Designing a nanobody against a bacterial acylphosphatase

The target is an acylphosphatase from the candidate phyla of bacteria, and the binder is a 113-residue nanobody (VHH).

Target sequence: MAMAKARAIVRITGEVQGVGFRNFTVRKARPLGLSGYVQNLRDGSVRAEIEGERDQIEKLLEILKTEGPGQIENLEVIWSDYLDEFTGFGIQM

Starting nanobody: QVQLQESGGGLVQAGGSLRLSCAASGNPFDLLDMGWYRQAPGKEREFVAAISNSGGTKYADSVKGRFTISRDNAKNTVYLQMNSLKPEDTAVYYCASLGPRYWGQGTQVTVSS

Predicted structure:
């Protein structure tokens, strides 16, 4: 029973810029078959919008929390409907 | 809580145009994906269009090329521009937030032949 396609809007705070976090996220997301982007924001946080199988998105988020570089203070997720907005996963400047 | 209020519906001749508006109030709007759905009498509510918080858009095949969804975050408002309207577009149109899910009350669009 595969989970339905989903979409996550993610905001990550902490020591997450300038530590290789975005490159790590791309490296982990692509093998999971996820599409979307990860972006540094001016306030020091990181934003991501991620689409794919729900369980694979959840797996990525757990990998970021447990294996990611830097130090996450908070990771917020808003679940939305799949929109098929993205064709790959990359860094958005 | 987000509250959504549609406006702009009405009676229009086939081939005509209407613009629907959806005003959002309550919790912040600017990070939400939004959409339009419609329900004709005796049918299930169906997807029409969506716009993501990053500006990506998606359309049902039946409206692609005729309808345009847009947003104005300064006004907390989402729009649906409906051109080349057909009688089969007759329905109650609902604005929705997509995560978390909230619905407006709906606005009637009637397209006469």
């Amino acid at each position: 029973m595969a989970m339905a396609k989903a979409r996550a809007i993610v905001r990550i705070t902490g020591e997450v810029q300038g530590v290789g976090f975005r490159n790590f996220t791309v490296r982990k997301a692509r093998p999971l078959g996820l599409s979307g982007y990860v972006q540094n924001l001016r306030d020091g946080s990181v934003r991501a919008e991620i689409e794919g199988e729900r369980d694979q998105i959840e797996k990525l988020l757990e990998i970021l929390k447990t294996e990611g570089p830097g130090q996450i203070e908070n990771l917020e997720v808003i679940w939305s409907d799949y929109l098929d907005e993205f064709t790959g996963f990359g860094i958005q400047m | 809580q987000v509250q959504l209020q549609e406006s702009g519906g009405g009676l229009v001749q086939a081939g005509g145009s209407l613009r629907l508006s959806c005003a959002a109030s309550g919790n912040p709007f600017d990070l939400l994906d939004m959409g339009w759905y419609r329900q004709a009498p005796g049918k299930e509510r169906e997807f029409v269009a969506a716009i993501s918080n990053s500006g990506g858009t998606k359309y049902a095949d039946s409206v692609k090329g005729r309808f345009t969804i847009s947003r104005d975050n300064a006004k907390n408002t989402v729009y649906l521009q409906m051109n080349s309207l057909k009688p089969e577009d007759t329905a109650v149109y609902y604005c929705a937030s997509l995560g978390p899910r909230y619905w407006g009350q709906g606005t009637q669009v009637t397209v006469s032949s």

The site combines β-strand residues, including the target's Arg7, Ile9, Arg11, Arg47, Glu49 and Ile78 to Ser80, with a largely acidic loop from Asp81 to Glu85. Numbering is sequential along each chain and follows no antibody scheme. All structures and binding effects here are computed, and none is measured.

At the start, the binder's Asp33 (CDR1) forms a salt bridge with target Arg7 and a hydrogen bond to Ser80. In CDR2, Ser52, Asn53 and Ser54 hydrogen-bond to the target's Glu49 or Glu85, while Lys58 rests against Leu83. Arg101 (CDR3) pairs with target Asp81. Every substitution below is in the binder and is made on the running best, initially this design.

1. From what the model says, F29Y+L98G+P100H likely enhances binding, and it becomes the running best. In CDR1, Phe29 has no stable contact, whereas Tyr29 lies against the target's Ile9, Val10, Arg11 and Ile78 and hydrogen-bonds to nearby backbone. In CDR3, Gly98 only skims the surface, as leucine did, but His100 adds a hydrogen bond to target Asp81. The pose shifts, bringing binder Leu32 onto target Arg47 and breaking the links made by binder Asn53 and Arg101. The new aromatic contacts plausibly help, though the three substitutions share the credit.

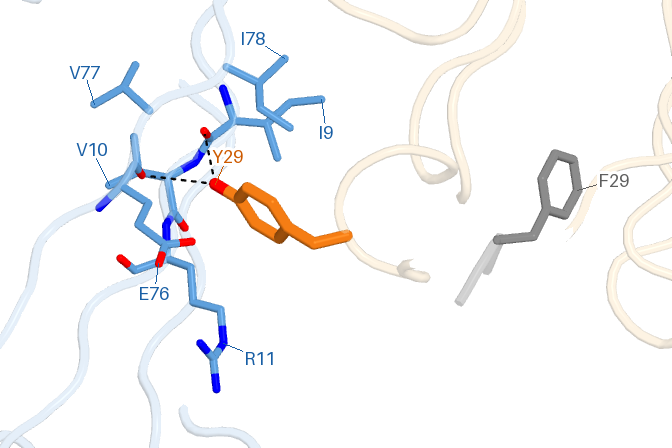
F29Y near target Ile9, Val10, Arg11 and Ile78, with the old binder laid onto the new pose (old side chain gray, new one orange, target residues blue). Only one of the repeated predictions is pictured each time, with dashes for its possible hydrogen bonds; the description keeps to bonds found in a majority of the models.

2. Consider Y29L+D33W. Relative to the running best, the predicted affinity is sharply lowered. The model cannot place this binder reliably, so only the old contacts offer clues. Leucine lacks Tyr29's ring and hydroxyl, while tryptophan puts a bulky neutral group where Asp33 pairs with target Arg7. Either change could be responsible.

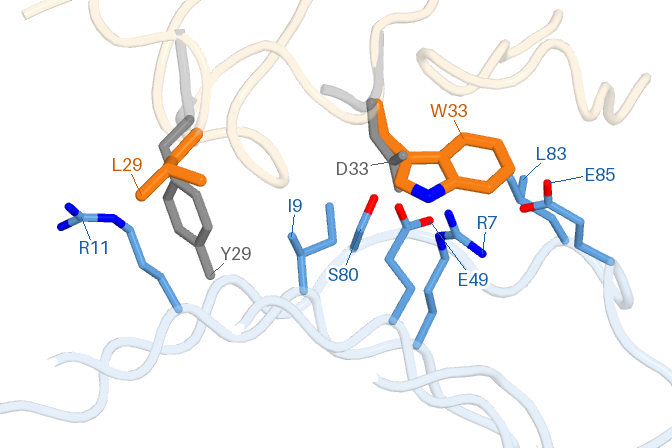
Y29L+D33W overlaid on the earlier pose, with target Arg7, Ile9, Arg11 and Ser80.

3. D33S+T57D vs. the running best: much weaker in the prediction. The binder moves, and Ser33 hydrogen-bonds to the backbone of target Trp79, giving up Asp33's contacts with Arg7, Ile9 and Ser80. CDR2 position 57 stays marginal. Binder Phe47 gains a contact with target Asp81, but Leu32 comes off target Arg47. The weakened CDR1 footing is a plausible cause.

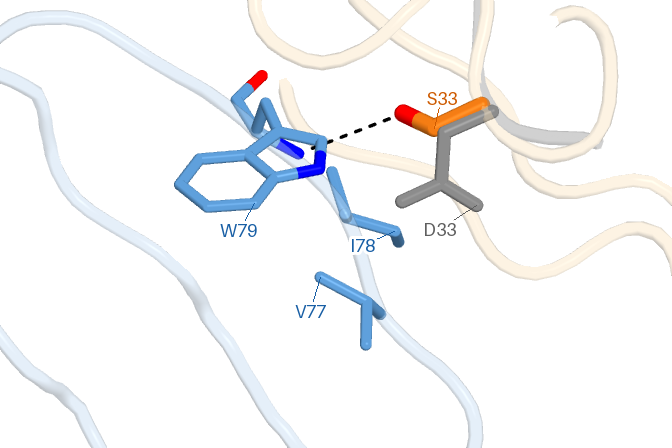
D33S near target Val77, Ile78 and Trp79, with the old binder laid onto the new pose.

4. The model suggests that D33S+N53Y greatly diminishes binding. No dependable pose emerges. Serine again removes the salt bridge to target Arg7 and has little surface to offer instead. Asn53 only grazes target Arg47, so there is no telling whether tyrosine there adds to the damage.

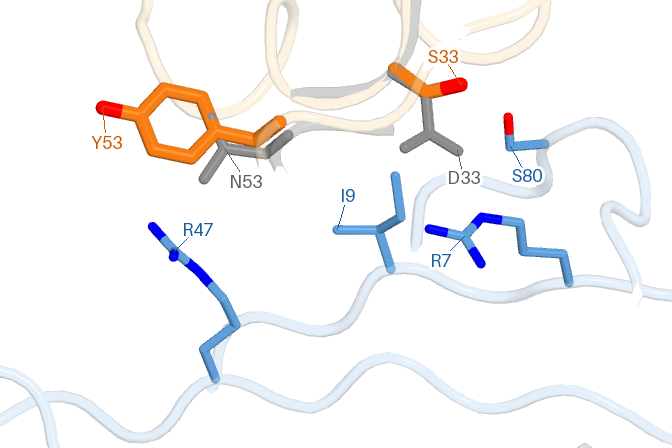
D33S+N53Y overlaid on the earlier pose, with target Arg7, Ile9, Arg47 and Ser80.

5. Take S52F+G98P. The computed affinity falls far below that of the running best. Phenylalanine cannot keep Ser52's hydrogen bond to target Glu85, and proline restricts the CDR3 backbone where glycine sits near target Ile78 and Ser80. Both are reasonable suspects, but the predicted complex is too uncertain to choose between them.

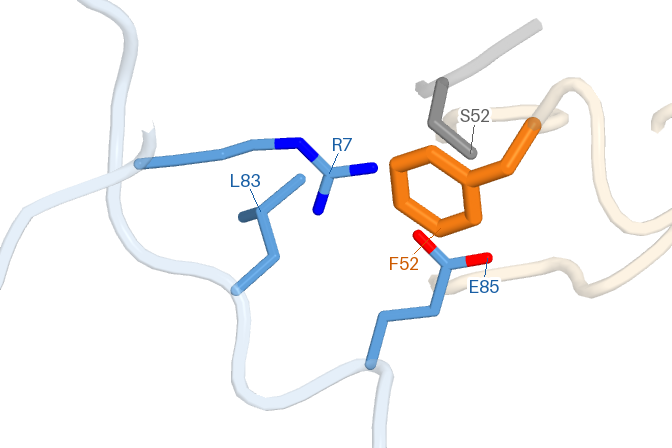
S52F with target Arg7, Leu83 and Glu85.

6. S54R+G56S+G99F against the running best: predicted to be far weaker. Binder Ser54 and Gly56 lightly brush the target loop around Glu85, and Gly99 brushes Ile78 to Ser80, so the old contacts explain little. Arginine and phenylalanine may be too large for these places, although the model gives no trustworthy arrangement to check.

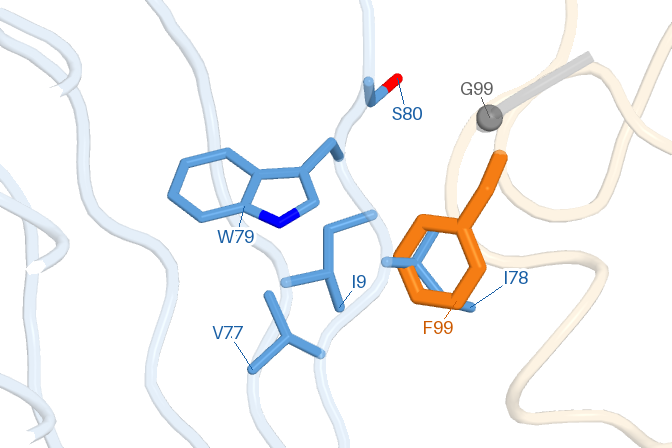
G99F overlaid on the earlier pose, with target Ile78, Trp79 and Ser80.

7. By the model's account, D33K+S54D likely weakens binding severely. The binder finds no convincing position. Lys33 would face target Arg7 with a like charge, and Asp54 would do the same beside target Glu85, so repulsion is a natural inference at both places.

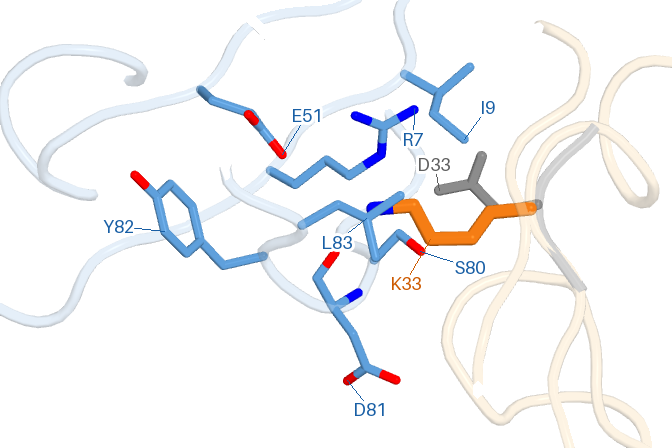
D33K overlaid on the earlier pose, with target Arg7, Ile9 and Ser80.

8. Consider G56F+G99S. The predicted affinity is raised, and this variant takes over as the running best. Where Gly56 hardly reaches the target, Phe56 spreads its ring across Leu83, Asp84 and Glu85. Even an acidic loop offers nonpolar surface, through its leucine and the carbon portions of its other side chains. Ser99 remains peripheral, so Phe56 is the likelier contributor, though it is not tested alone. Elsewhere, binder Tyr29 now leans on target Arg47 and hydrogen-bonds to it, and Asp33 sits more snugly against Arg7.

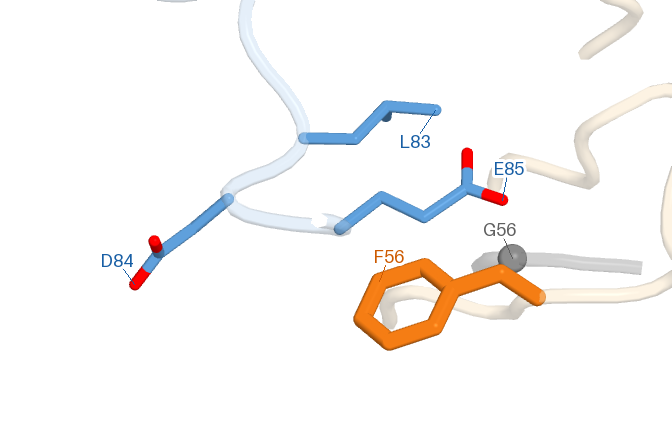
G56F with target Leu83, Asp84 and Glu85.

9. Y29F+L32I+G98R vs. the running best: much weaker, as modelled. Phe29 still covers target Ile9 and Arg11, but neither it nor Ile32 keeps the contact with Arg47. Arg98 gains a salt bridge to target Asp81, replacing the backbone hydrogen bonds that Gly98 makes to Ser80 and Asp81 in the running best. Binder His100 also loses its close fit against Asp81. The new charge pair apparently cannot make up for these losses.

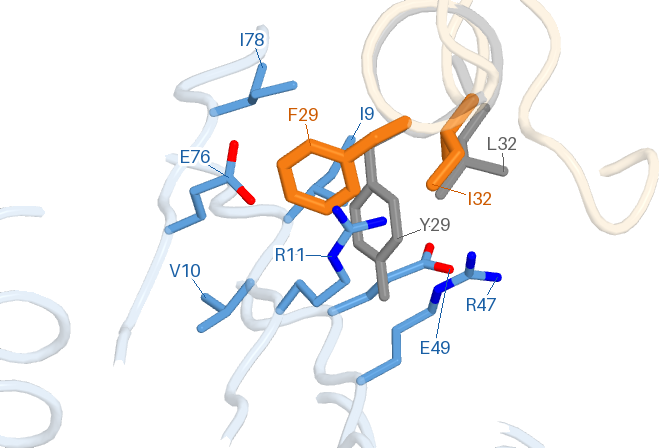
Y29F+L32I with target Ile9, Arg11, Arg47 and Ile78.

10. From what the model says, Y29S+D33S+S52P likely diminishes binding a great deal. The placement is unreliable, and each substitution removes something: the ring over target Ile9, Arg11 and Arg47, the salt bridge to Arg7, and the hydroxyl that binds Glu85. The harm cannot be pinned on any one of them.

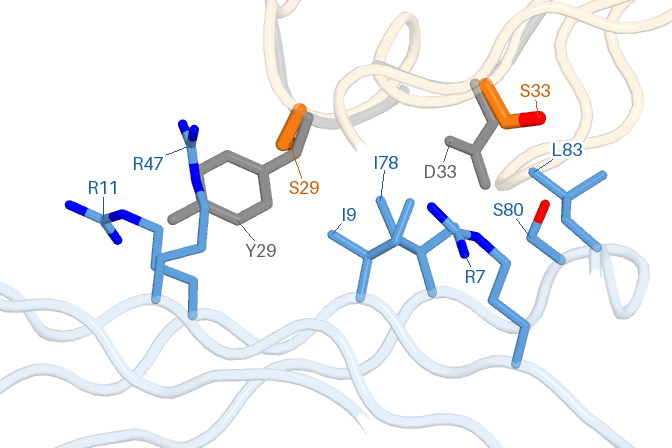
Y29S+D33S overlaid on the earlier pose, with target Arg7, Ile9, Arg11 and Arg47.

11. With Y29F+S54T+F56Q, the expected affinity drops steeply from the running best. The model does not settle on a complex. Phe29 lacks the hydroxyl for target Arg47, and Gln56 lacks the flat ring that covers Leu83 to Glu85. Threonine could in principle keep Ser54's present hydrogen bond to target Glu85, but its methyl group needs extra room.

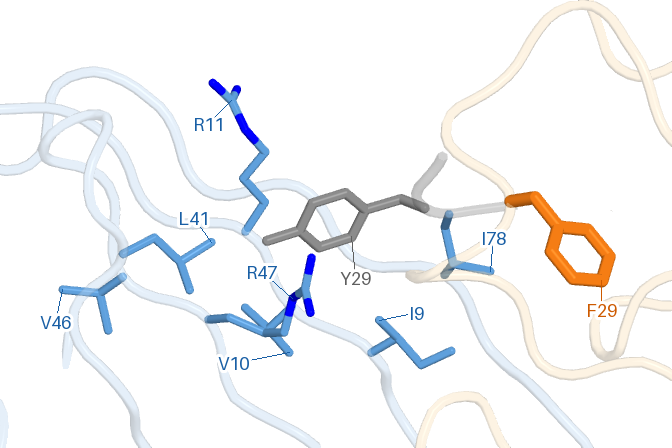
Y29F overlaid on the earlier pose, with target Ile9, Arg11, Leu41 and Arg47.

12. D30N+S52D compared with the running best: far weaker by prediction. Asp30, in CDR1, has only a glancing contact with target Ile78. Position 52 is the more obvious suspect, since a hydrogen-bond donor to target Glu85 becomes a carboxylate that should repel it. No credible pose is available to support that reading.

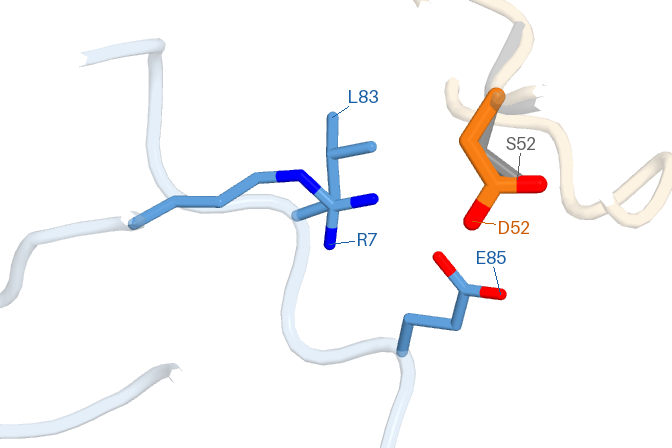
S52D overlaid on the earlier pose, with target Arg7, Leu83 and Glu85.

13. The model indicates that Y29F+D33V+S99G greatly diminishes binding. The pose shifts, leaving Phe29 without a lasting contact, and binder Leu32 parts from target Ile9 and Arg47. Val33 loses the salt bridge but nestles against target Arg7, Asp81 and Leu83, while Gly99 hydrogen-bonds to Asp81 through its backbone. These and a few other new contacts seem a poor trade for the hold of positions 29 and 32 on the strands.

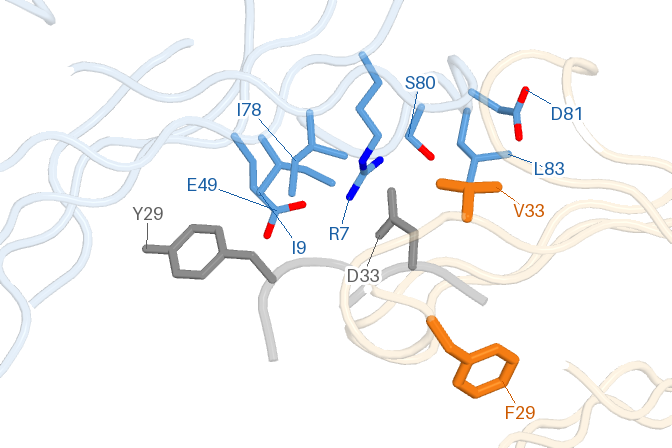
Y29F+D33V with target Arg7, Ile9, Asp81 and Leu83.

14. Consider D30K+L32V+S99A. Relative to the running best, the computed affinity is greatly lowered. Valine may be too short to span target Ile9 and Arg47 as Leu32 does. Positions 30 and 99 make only slight contact, though lysine also reverses a charge in CDR1. With the pose in doubt, the cause stays open.

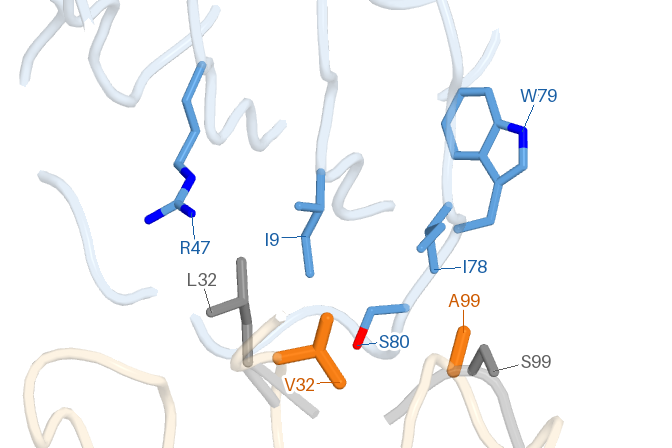
L32V+S99A overlaid on the earlier pose, with target Ile9, Arg47 and Ile78 to Ser80.

15. D33Y+K58T vs. the running best: predicted to be much weaker. The model offers no firm binding mode. Tyrosine may crowd the space by target Arg7 and Ile9, as tryptophan may have in variant 2. Threonine is probably too short to copy Lys58, which lies along target Leu83 and hydrogen-bonds to the Tyr82 backbone.

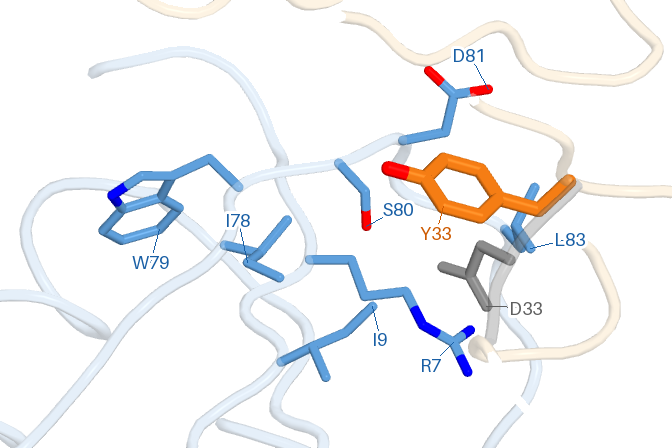
D33Y with target Arg7, Ile9, Ser80 and Leu83.

16. Going by the model, F56N+G98Y likely reduces binding sharply. The docking is again uncertain. Asparagine gives up the ring over target Leu83 to Glu85, and tyrosine adds bulk where Gly98's backbone meets Ser80 and Asp81. Variants 5 and 9 also fit the idea that position 98 has little room to spare.

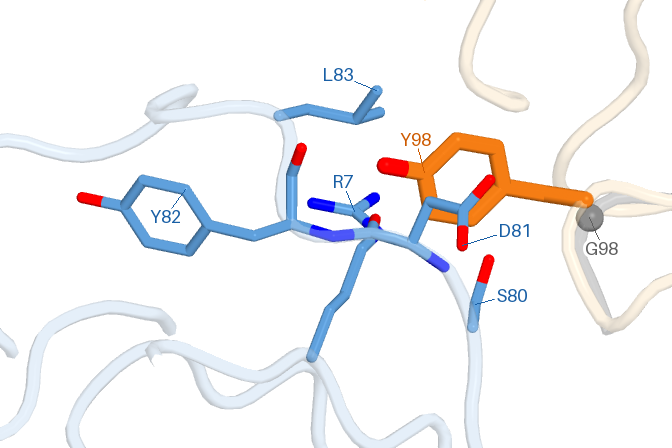
G98Y overlaid on the earlier pose, with target Ser80, Asp81 and Tyr82.

17. Take Y29Q+S52R. The predicted affinity lands far below the running best. Glutamine can hydrogen-bond but lacks Tyr29's broad face for target Ile9, Arg11 and Arg47. Arginine suits target Glu85 in charge, yet is much longer than Ser52 and would sit near target Arg7. These remain guesses, as no clear pose is found.

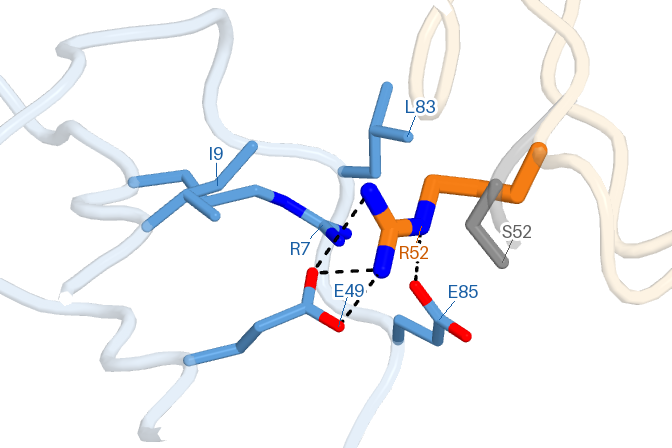
S52R with target Arg7, Leu83 and Glu85.

18. Y29W+D33V vs. the running best: stronger in the prediction, and it is carried forward. Trp29 loses the hydrogen bond to target Arg47 but keeps Ile9, Arg11 and Arg47 under its larger ring and also reaches Leu41. Val33 trades the salt bridge and Ser80 hydrogen bond for nonpolar contact with target Arg7 and Leu83, and removes a negative charge close to Glu49. So the salt bridge is dispensable here. Valine also appears in variant 13, alongside Phe29 and Gly99, which suggests that its value depends on a well-anchored position 29.

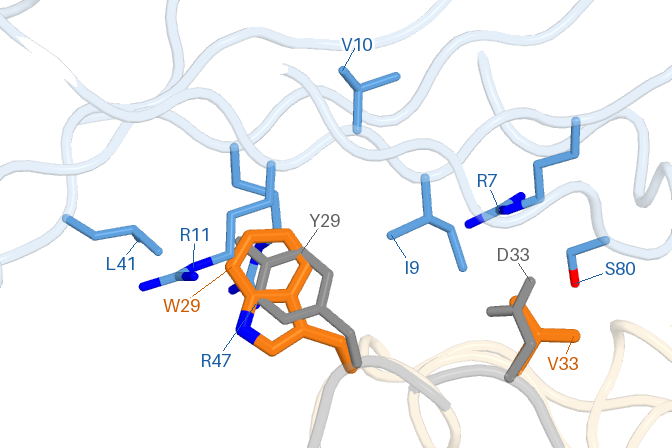
Y29W+D33V with target Arg7, Ile9, Arg11, Leu41 and Arg47.

Variant 18 is the best design overall. It differs from the start by F29W+D33V+G56F+L98G+G99S+P100H, has a confidently modelled interface, and is predicted to bind far better.

Final nanobody: QVQLQESGGGLVQAGGSLRLSCAASGNPWDLLVMGWYRQAPGKEREFVAAISNSGFTKYADSVKGRFTISRDNAKNTVYLQMNSLKPEDTAVYYCASGSHRYWGQGTQVTVSS

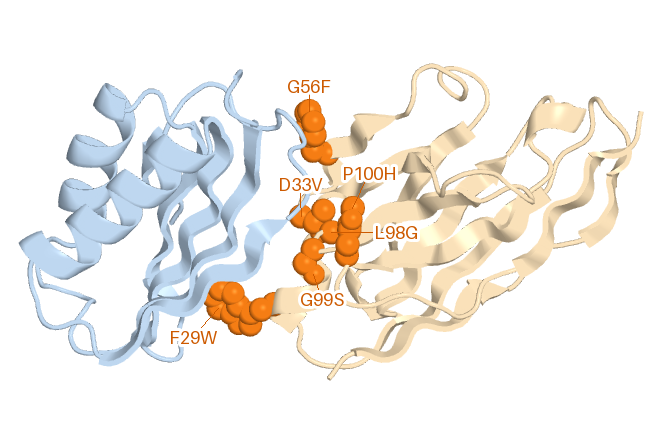
The whole final complex, with the target pale blue, the binder pale orange and side chains that differ from the start as orange spheres.

So what does this target want? Every variant combines substitutions, so the preferences at single positions are inferences. On the strands, the predictions favor a large aromatic at binder position 29, tryptophan or tyrosine, over target Ile9, Arg11 and Arg47, with Leu32 beside it. Position 33 favors a compact side chain against target Arg7: aspartate, or valine when paired with Trp29.

Along the target's loop, the predictions favor small hydroxyl side chains at binder positions 52 and 54 for Glu85, phenylalanine at 56 over Leu83 to Glu85, and the long Lys58 for Tyr82 and Leu83. Gly98 brings the binder's backbone up to target Ser80 and Asp81, while His100 and the framework residue Tyr37 also hydrogen-bond to Asp81.

The predictions argue against non-aromatic residues or a return to phenylalanine at 29, β-branched residues at 32, and serine, lysine or aromatics at 33. They also disfavor replacing Ser52 or Gly98, putting polar amides at 56, and placing acids next to target Glu85.